The target is a four-domain protease inhibitor from Pleocyemata, a group of decapod crustaceans; the sequence here may represent only part of the protein.

Target sequence: MLKVVAKWGGFRDIRHALPPCDRPCEEILQPVCGTDGKTYDNDCFFKIAKCKDRSLDIKHDGECDDGCPVFCPLYVDPVCGTDGRTYGNYCTLAARAKCEDPTLNEAYPGVCKNGW

The site consists mostly of loops, with a largely nonpolar stretch flanked by acidic residues. The binder is a helical miniprotein of 94 residues.

Starting binder: SVYEEREFLKNLLEFLLRKLPKDSFEYFVIKFLKKQLMLQSEYIMRRIKKSKSKEEKKRLKRYFRRLLEEFREQLDKYRDRVIKKIEEYEKENQ

Computed backbone of the complex, before any changes:
């Protein structure tokens, strides 16, 4: 038991045995802009860069040049915005709020009662 | 190719939007899916065109394929509902 626990304790420090910042990332395209002015394909790739430069932070979601997140899930789960418009899901409402109208919020879940 | 699949899906969605009543939930769903497909696929296509790295182009094409797969899955959820709505609408306009 003690020999197995000792080996298990050594495995908990596996970071010392691997390259410090290299790790696999999921193939998901959800860009983020770093404070270094570079666009990262997703948060995982950003975190690899932050590992190599601890002063790096996220400036905003989306591409640096655009400034707005453009990637939302494709599922349909409508929400009604305080602007009277129906959004396909919360992500698309939140993206518009961030990019175009900071006063926009969710009014209630589901399709707006006054239409689409 | 992913480009051919994208063009087929774009044309299919445009056909469905012409057939659906504009005040229907099904019209809203198809319009939403079309907007998301175009927005996201156009971004990926721009990234591929700008890339000078063979490895980056391969990764971007995998993103593109995954987008099309997710899109087909979402569209398939509404297939029967959309067909039924079109049939009802055509019957009402006889």
């Amino acid at each position: 038991m003690l020999k197995v626990v000792a080996k298990w304790g050594g495995f908990r420090d596996i970071r010392h045995a691997l390259p410090p910042c290299d790790r696999p990332c999921e193939e998901i395209l959800q860009p983020v802009c770093g404070t270094d002015g570079k666009t990262y394909d997703n948060d995982c790739f950003f975190k690899i860069a932050k590992c190599k430069d601890r002063s790096l932070d996220i400036k905003h979601d989306g591409e640096c040049d655009d400034g707005c997140p453009v990637f939302c899930p494709l599922y349909v789960d409508p929400v009604c915005g305080t602007d009277g418009r129906t959004y396909g899901n919360y992500c698309t409402l939140a993206a518009r709020a961030k990019c175009e109208d900071p006063t926009l919020n969710e009014a209630y879940p589901g399709v707006c009662k006054n239409g689409w | 190719s992913v480009y051919e699949e994208r063009e087929f899906l774009k044309n299919l969605l445009e056909f469905l939007l012409r057939k659906l009543p504009k005040d229907s939930f099904e019209y809203f769903v198809i319009k939403f899916l079309k907007k998301q497909l175009m927005l996201q696929s156009e971004y990926i296509m721009r990234r591929i065109k700008k890339s000078k790295s063979k490895e980056e182009k391969k990764r971007l094409k995998r993103y593109f394929r995954r987008l099309l797969e997710e899109f087909r899955e979402q569209l398939d959820k509404y297939r029967d509902r959309v067909i039924k709505k079109i049939e009802e609408y055509e019957k009402e306009n006889q």

At the outset, the binder's second helix lies along target Phe71 to Val76 and reaches Gly88 and Trp116. Binder Tyr43 meets target Leu29 and Glu63, while binder Arg47, Arg59 and Arg62 pair with target Asp41 or Glu27. All structures and binding outcomes here are computed predictions, not measurements. Each design is made from the best one so far, called the parent.

With K35E/Q40K/F71H, predicted binding improves, and this design becomes the parent. Binder Lys35 had no stable partner, whereas Glu35 forms a salt bridge with target Arg85. Binder Lys40 keeps the glutamine's contact with target Phe71 and its hydrogen bond to the Cys72 backbone, and binder His71 rests against target Leu74 as the phenylalanine did. The new charge pair is a plausible contributor, although the substitutions are not tested separately here.

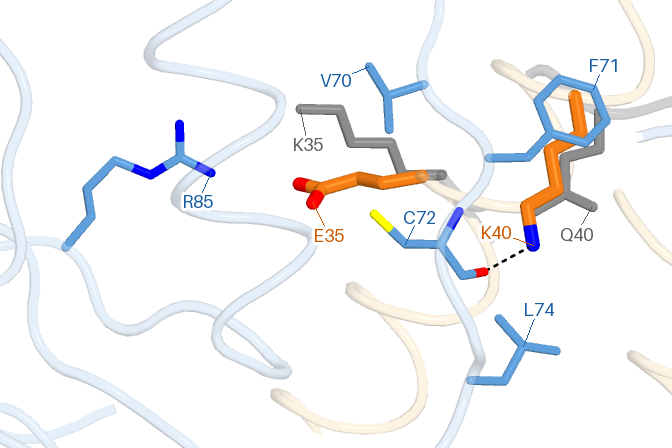
Q40K and K35E near target Phe71, Cys72 and Arg85, with old side chains in gray, new ones in orange and target residues in blue. Dashes in these pictures mark polar contacts in a single prediction; only those that persist from model to model count as bonds in the text.

In the F32S/Q36L/K40E variant, the predicted interaction is greatly weakened. No reliable bound arrangement emerges, so the new contacts are unknown. In the parent, Phe32 lies among target Leu74, Val76, Gly88 and Thr92, a space serine is probably too small to fill. The loss of an amide at binder position 36 and the charge reversal at 40 may also count.

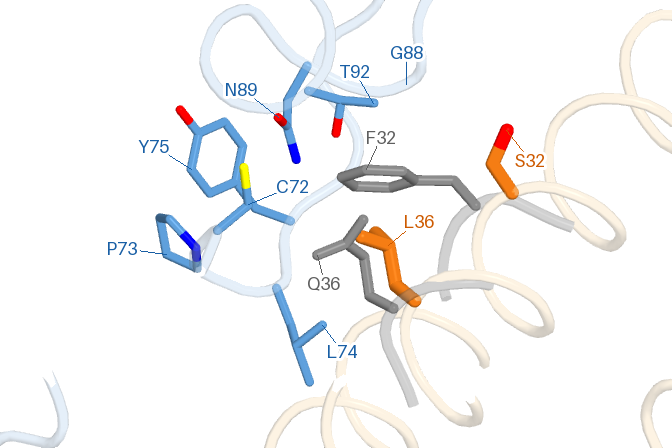
F32S and Q36L near target Leu74, Gly88 and Thr92.

The modelled interface after Q36M/Y63L/R66L is far less stable. Binder Tyr63 covered target Glu27, Ile28 and Leu29 and hydrogen-bonded to Asp41; leucine reaches only Glu27. Binder Met36 adds target Thr92 to the existing Leu74 contact, and binder position 66 remains peripheral. Binder Tyr43 also loses its hydrogen bond to target Glu63, so the cost may extend beyond the substituted positions.

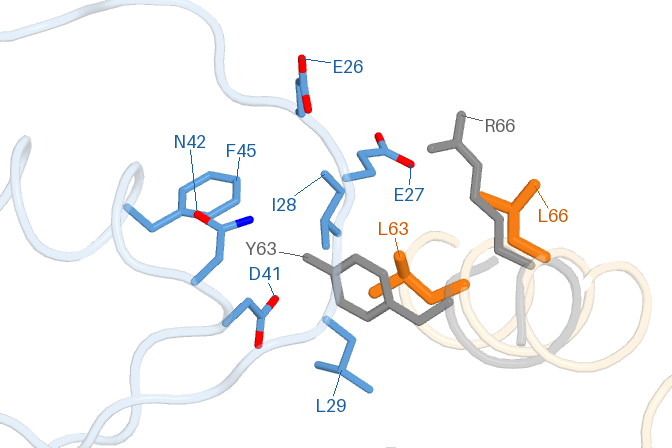
Y63L and R66L beside target Glu27, Ile28, Leu29 and Asp41.

R59K/Y63A/E70N brings essentially no predicted change from the parent, which is retained. Binder Lys59 preserves the arginine's salt bridge to target Asp41 and its contact with Phe45, and binder position 70 still only grazes target Leu74. Alanine gives up nearly everything binder Tyr63 did. Despite its broad footprint, that tyrosine appears dispensable, at least in this combination.

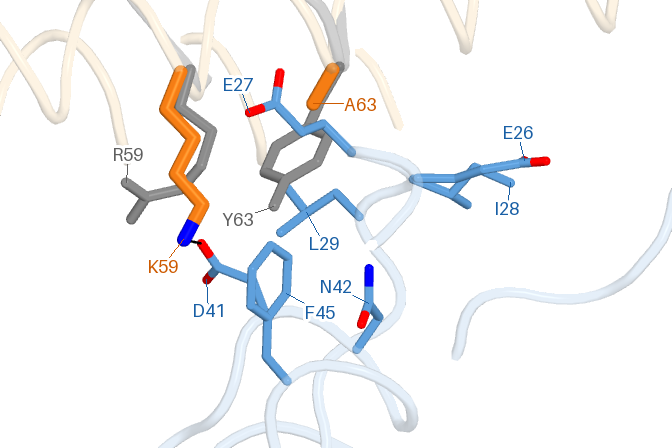
Y63A and R59K beside target Glu27, Leu29, Asp41 and Phe45.

Predicted binding after F32V/L33T/R47S is reduced. Binder Val32 only brushes target Gly88, where the phenyl ring had spanned a wider surface. Binder Thr33 loses the leucine's contact with target Leu74, and binder Ser47 loses the salt bridge to target Asp41. Poorer nonpolar packing, the missing charge pair or both could be responsible.

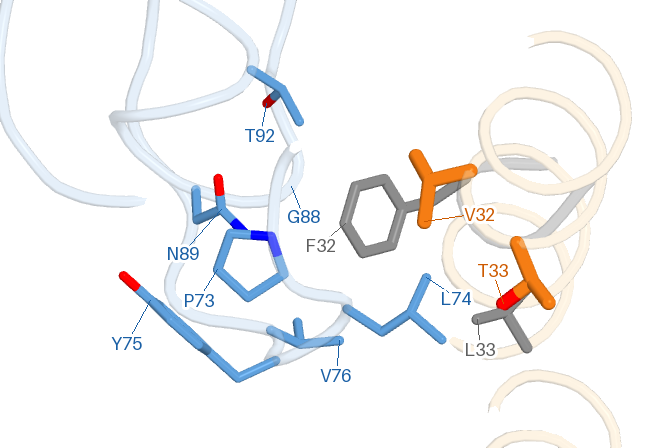
F32V and L33T near target Leu74, Val76, Gly88 and Thr92.

In the S24D/R62K/Y63H variant, the computed interaction is weakened. Binder His63 stays against target Glu27, Ile28 and Leu29, exchanging the hydrogen bond to Asp41 for one to the Glu27 backbone. Binder Lys62 loses the salt bridge to Glu27, and binder Asp24 gives up a marginal contact with target Trp116. As alanine was tolerated at 63, the cause may lie elsewhere, perhaps in the accompanying loss of the hydrogen bond from binder Tyr43 to target Glu63.

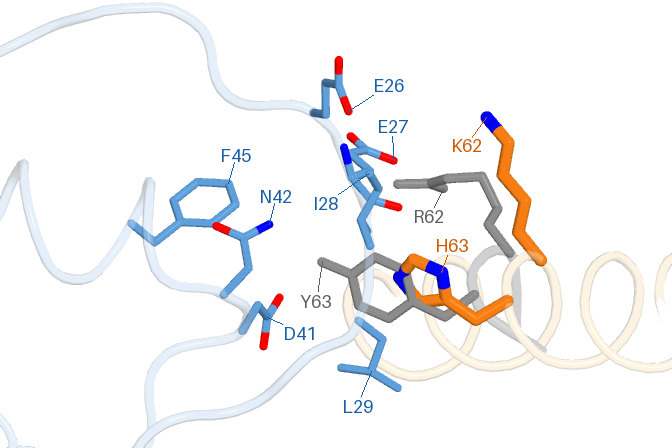
Y63H and R62K beside target Glu27, Ile28, Leu29 and Asp41.

The interface after F28Y/Q36R/Y63D is expected to be far less stable, and the binder cannot be placed with confidence. The parent's Phe28 fits against target Thr86, Tyr87, Gly88 and Trp116, where an added hydroxyl might be awkward. Binder Arg36 would bring charge beside the nonpolar target Leu74, and binder Asp63 would face the target acids Glu27 and Asp41. Each is a possible mismatch, inferred only from the parent structure.

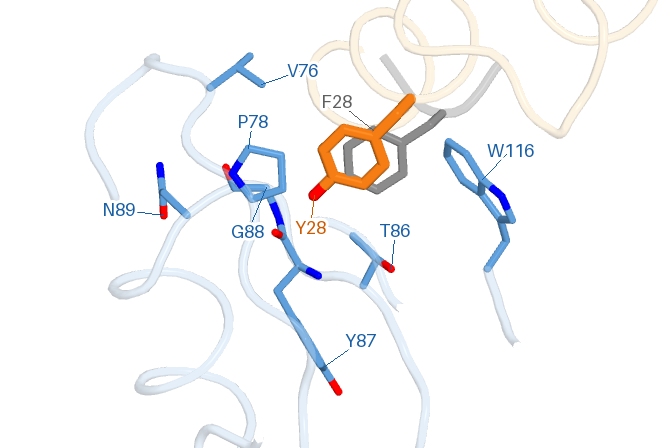
F28Y near target Thr86, Tyr87, Gly88 and Trp116.

S24W/R59H/R62K is a predicted regression from the parent. Binder His59, shorter than arginine and mostly uncharged, loses both the salt bridge to target Asp41 and the contact with Phe45. Binder Lys62 keeps its pairing with target Glu27 this time, and binder Trp24, for all its bulk, only skims target Trp116. The contacts make position 59 the likeliest source of the loss.

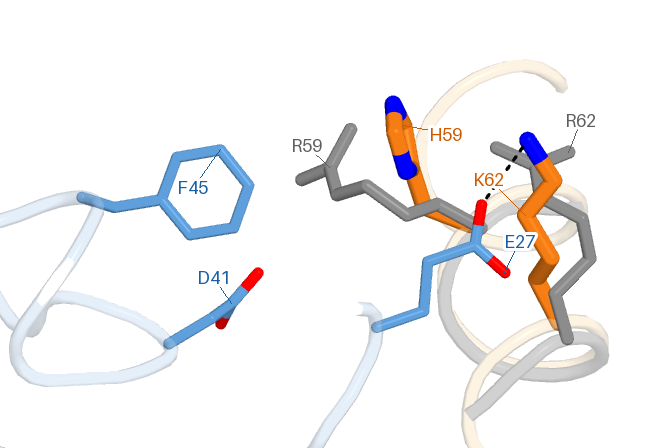
R62K and R59H with target Glu27, Asp41 and Phe45.

Predicted binding after K40Q/E70Q/D76E is about unchanged, and the parent stays. Binder Gln40, like the lysine, lies against target Phe71 and hydrogen-bonds to the Cys72 backbone, adding a bond to the Val70 backbone. Binder position 70 remains at the margin and 76 outside the interface. Position 40 thus seems to need no positive charge, since a neutral hydrogen-bond donor serves similarly.

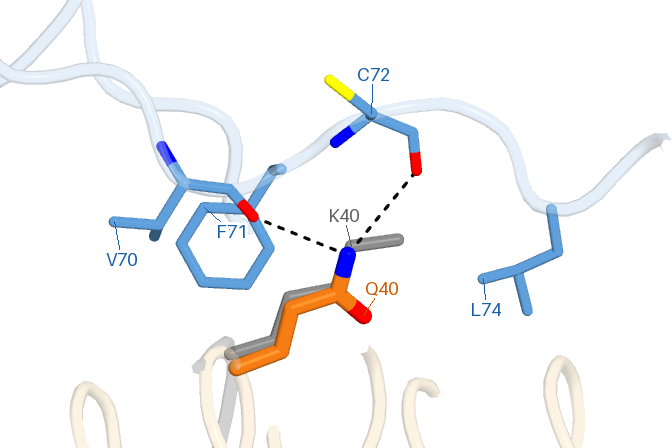
K40Q beside target Val70, Phe71 and Cys72.

In the F32Q/E35Y/L39W variant, the predicted interaction is weakened. Binder Gln32 retains only a glancing contact with target Gly88, and binder Tyr35 forfeits the salt bridge to target Arg85. Binder Trp39 extends the leucine's contact with target Pro69 to Val70, but that added surface apparently does not compensate.

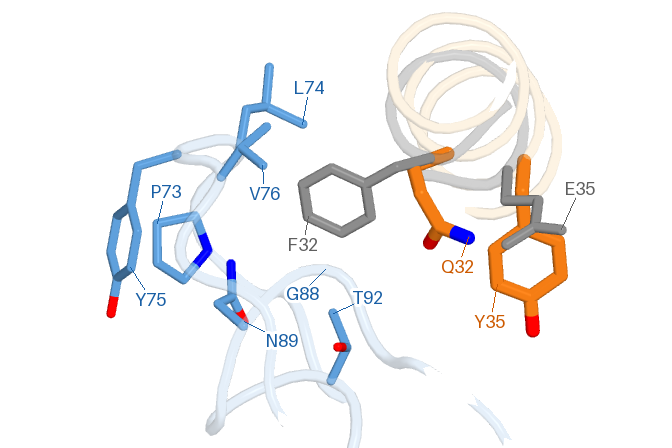
F32Q and E35Y, shown with target Leu74, Val76, Gly88 and Thr92.

The computed interface after V29R/I44E/R47K is far less stable, with no dependable structure for the complex. In the parent, Ile44 rests on target Leu29 and Val29 lies at the edge of target Val76. Charges at these nonpolar spots would probably be costly to strip of water. R47K conserves the charge that paired with target Asp41, though its own effect is unknown.

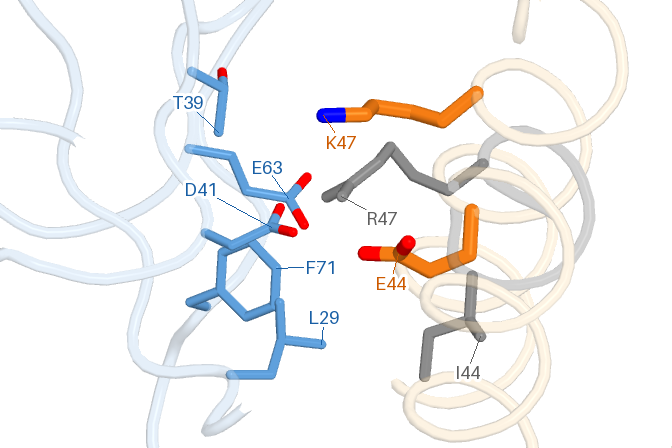
R47K and I44E near target Leu29, Asp41 and Glu63.

F25Y/E35A/Y43R falls below the parent in predicted binding. Binder Tyr43 sat among target Leu29, Pro31, Pro69 and Phe71 while hydrogen-bonding to Glu63; arginine abandons these for a salt bridge to target Asp66. Binder Ala35 cannot pair with target Arg85, and binder Tyr25 trades target Val76 for Val111 while keeping Trp116. The new salt bridge seems a poor exchange for a well-seated ring, although the other substitutions may share the cost.

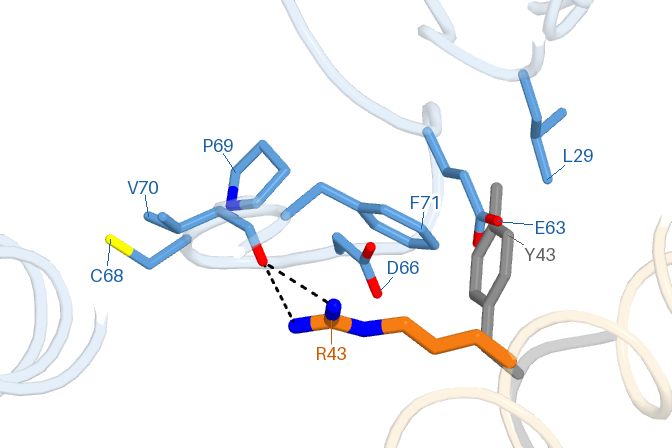
Y43R among target Leu29, Glu63, Asp66, Pro69 and Phe71.

Predicted binding after Y43K/Y63I/Q74Y is sharply reduced. Binder Lys43 forms a salt bridge with target Glu63 and still touches Phe71, but leaves Leu29, Pro31 and Pro69. Binder Ile63 reaches only target Glu27, while binder Tyr74 broadens its position's contact from target Leu74 to Tyr75 and Val76. Again, a complementary charge at 43 appears not to replace aromatic packing.

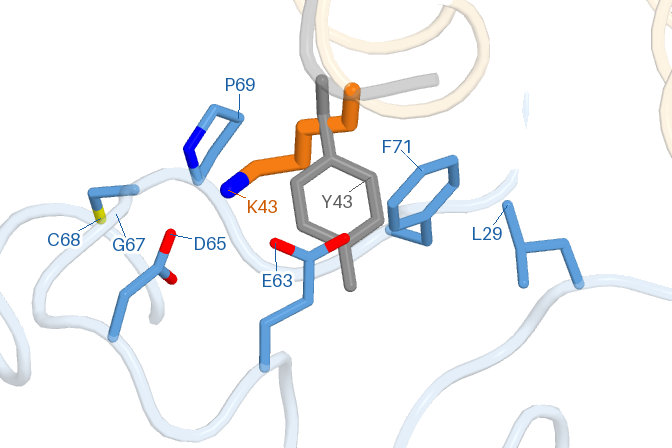
Y43K among target Leu29, Glu63, Pro69 and Phe71.

In the S24A/F32I/Y43W variant, the modelled interaction is greatly weakened. Binder Ile32 keeps only target Gly88 of the phenylalanine's partners, and binder Ala24 remains marginal. Binder Trp43 preserves most of the tyrosine's contacts, including a hydrogen bond to target Glu63, but loses Pro69. The salt bridge from binder Arg47 to target Asp41 also disappears. A bulkier ring at 43 and a branched side chain at 32 may together shift how the helix sits.

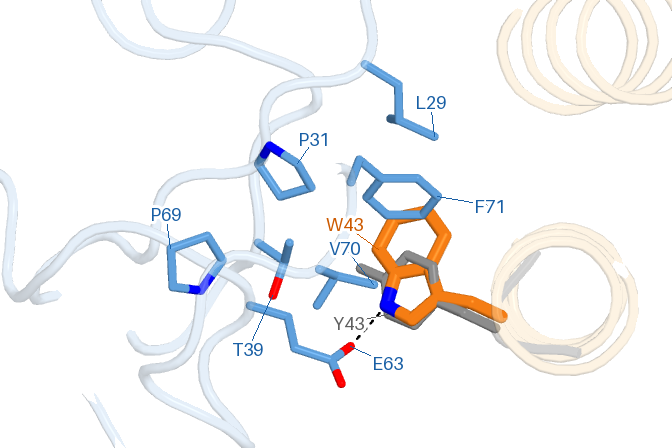
Y43W among target Leu29, Pro31, Glu63, Pro69 and Phe71.

The interface after F32H/Q36N/R62I is predicted to be more stable, and this design becomes the parent. Binder His32 keeps a flat ring against target Gly88 and, though it covers less surface than phenylalanine, hydrogen-bonds to the Leu74 backbone. Binder Asn36 retains the glutamine's contact with Leu74 and adds a hydrogen bond to the target Cys72 backbone. Binder Ile62 touches target Glu27 without the former salt bridge. Satisfying the loop's exposed backbone plausibly explains the gain, but no substitution can be credited alone.

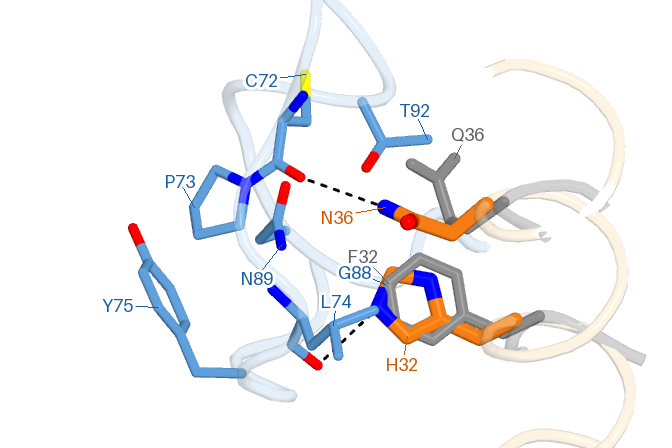
F32H and Q36N beside target Cys72, Leu74 and Gly88.

F28N/Y43F/E70L is a predicted regression from this new parent. Binder Asn28 keeps target Thr86 but loses Tyr87, Gly88 and Trp116. Binder Phe43 lacks the hydroxyl that bonded to target Glu63 and no longer meets Pro31 or Pro69. Binder Leu70 gains a contact with target Ile28, apparently too little to offset these losses.

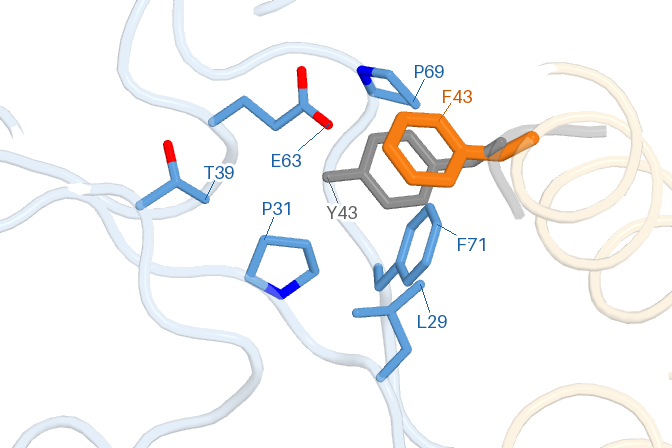
Y43F among target Leu29, Pro31, Glu63, Pro69 and Phe71.

The best design overall therefore carries F32H/K35E/Q36N/Q40K/R62I/F71H. Its predicted binding is far better than that of the starting binder, and its interface is modelled with confidence.

Final binder: SVYEEREFLKNLLEFLLRKLPKDSFEYFVIKHLKENLMLKSEYIMRRIKKSKSKEEKKRLKIYFRRLLEEHREQLDKYRDRVIKKIEEYEKENQ

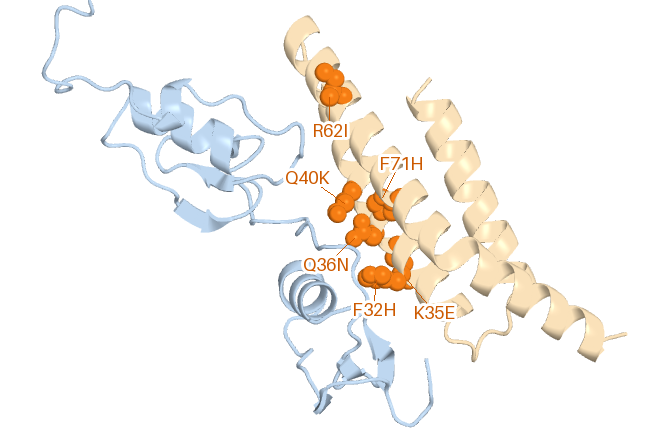
The final complex, with the target in pale blue, the binder in pale orange and side chains that differ from the start as orange spheres.

For this target, the predictions favor a helix that covers the nonpolar side chains from target Pro69 to Leu74 while hydrogen-bonding to that loop's backbone. Binder His32, Asn36 and Lys40 supply those bonds, and glutamine appears to serve at 40 as well. On either side, the predictions favor binder Phe28 against target Gly88 and Trp116, and binder Tyr43, which combines ring packing with a hydrogen bond to target Glu63. They also favor nonpolar side chains at binder 33 and 44, and positive charges at 47 and 59 facing target Asp41. Binder Tyr63 and the charge at 62 appear dispensable. The value of binder Glu35 is uncertain, because its pairing with target Arg85 is not evident in the final complex.

Since the substitutions come in groups, the cautions are inferences. Designs fare worse in prediction when binder position 32 loses its ring, when 36 becomes leucine, methionine or arginine, when Phe28 or Tyr43 is replaced even by another aromatic residue, or when charges are introduced at the nonpolar positions 29 and 44.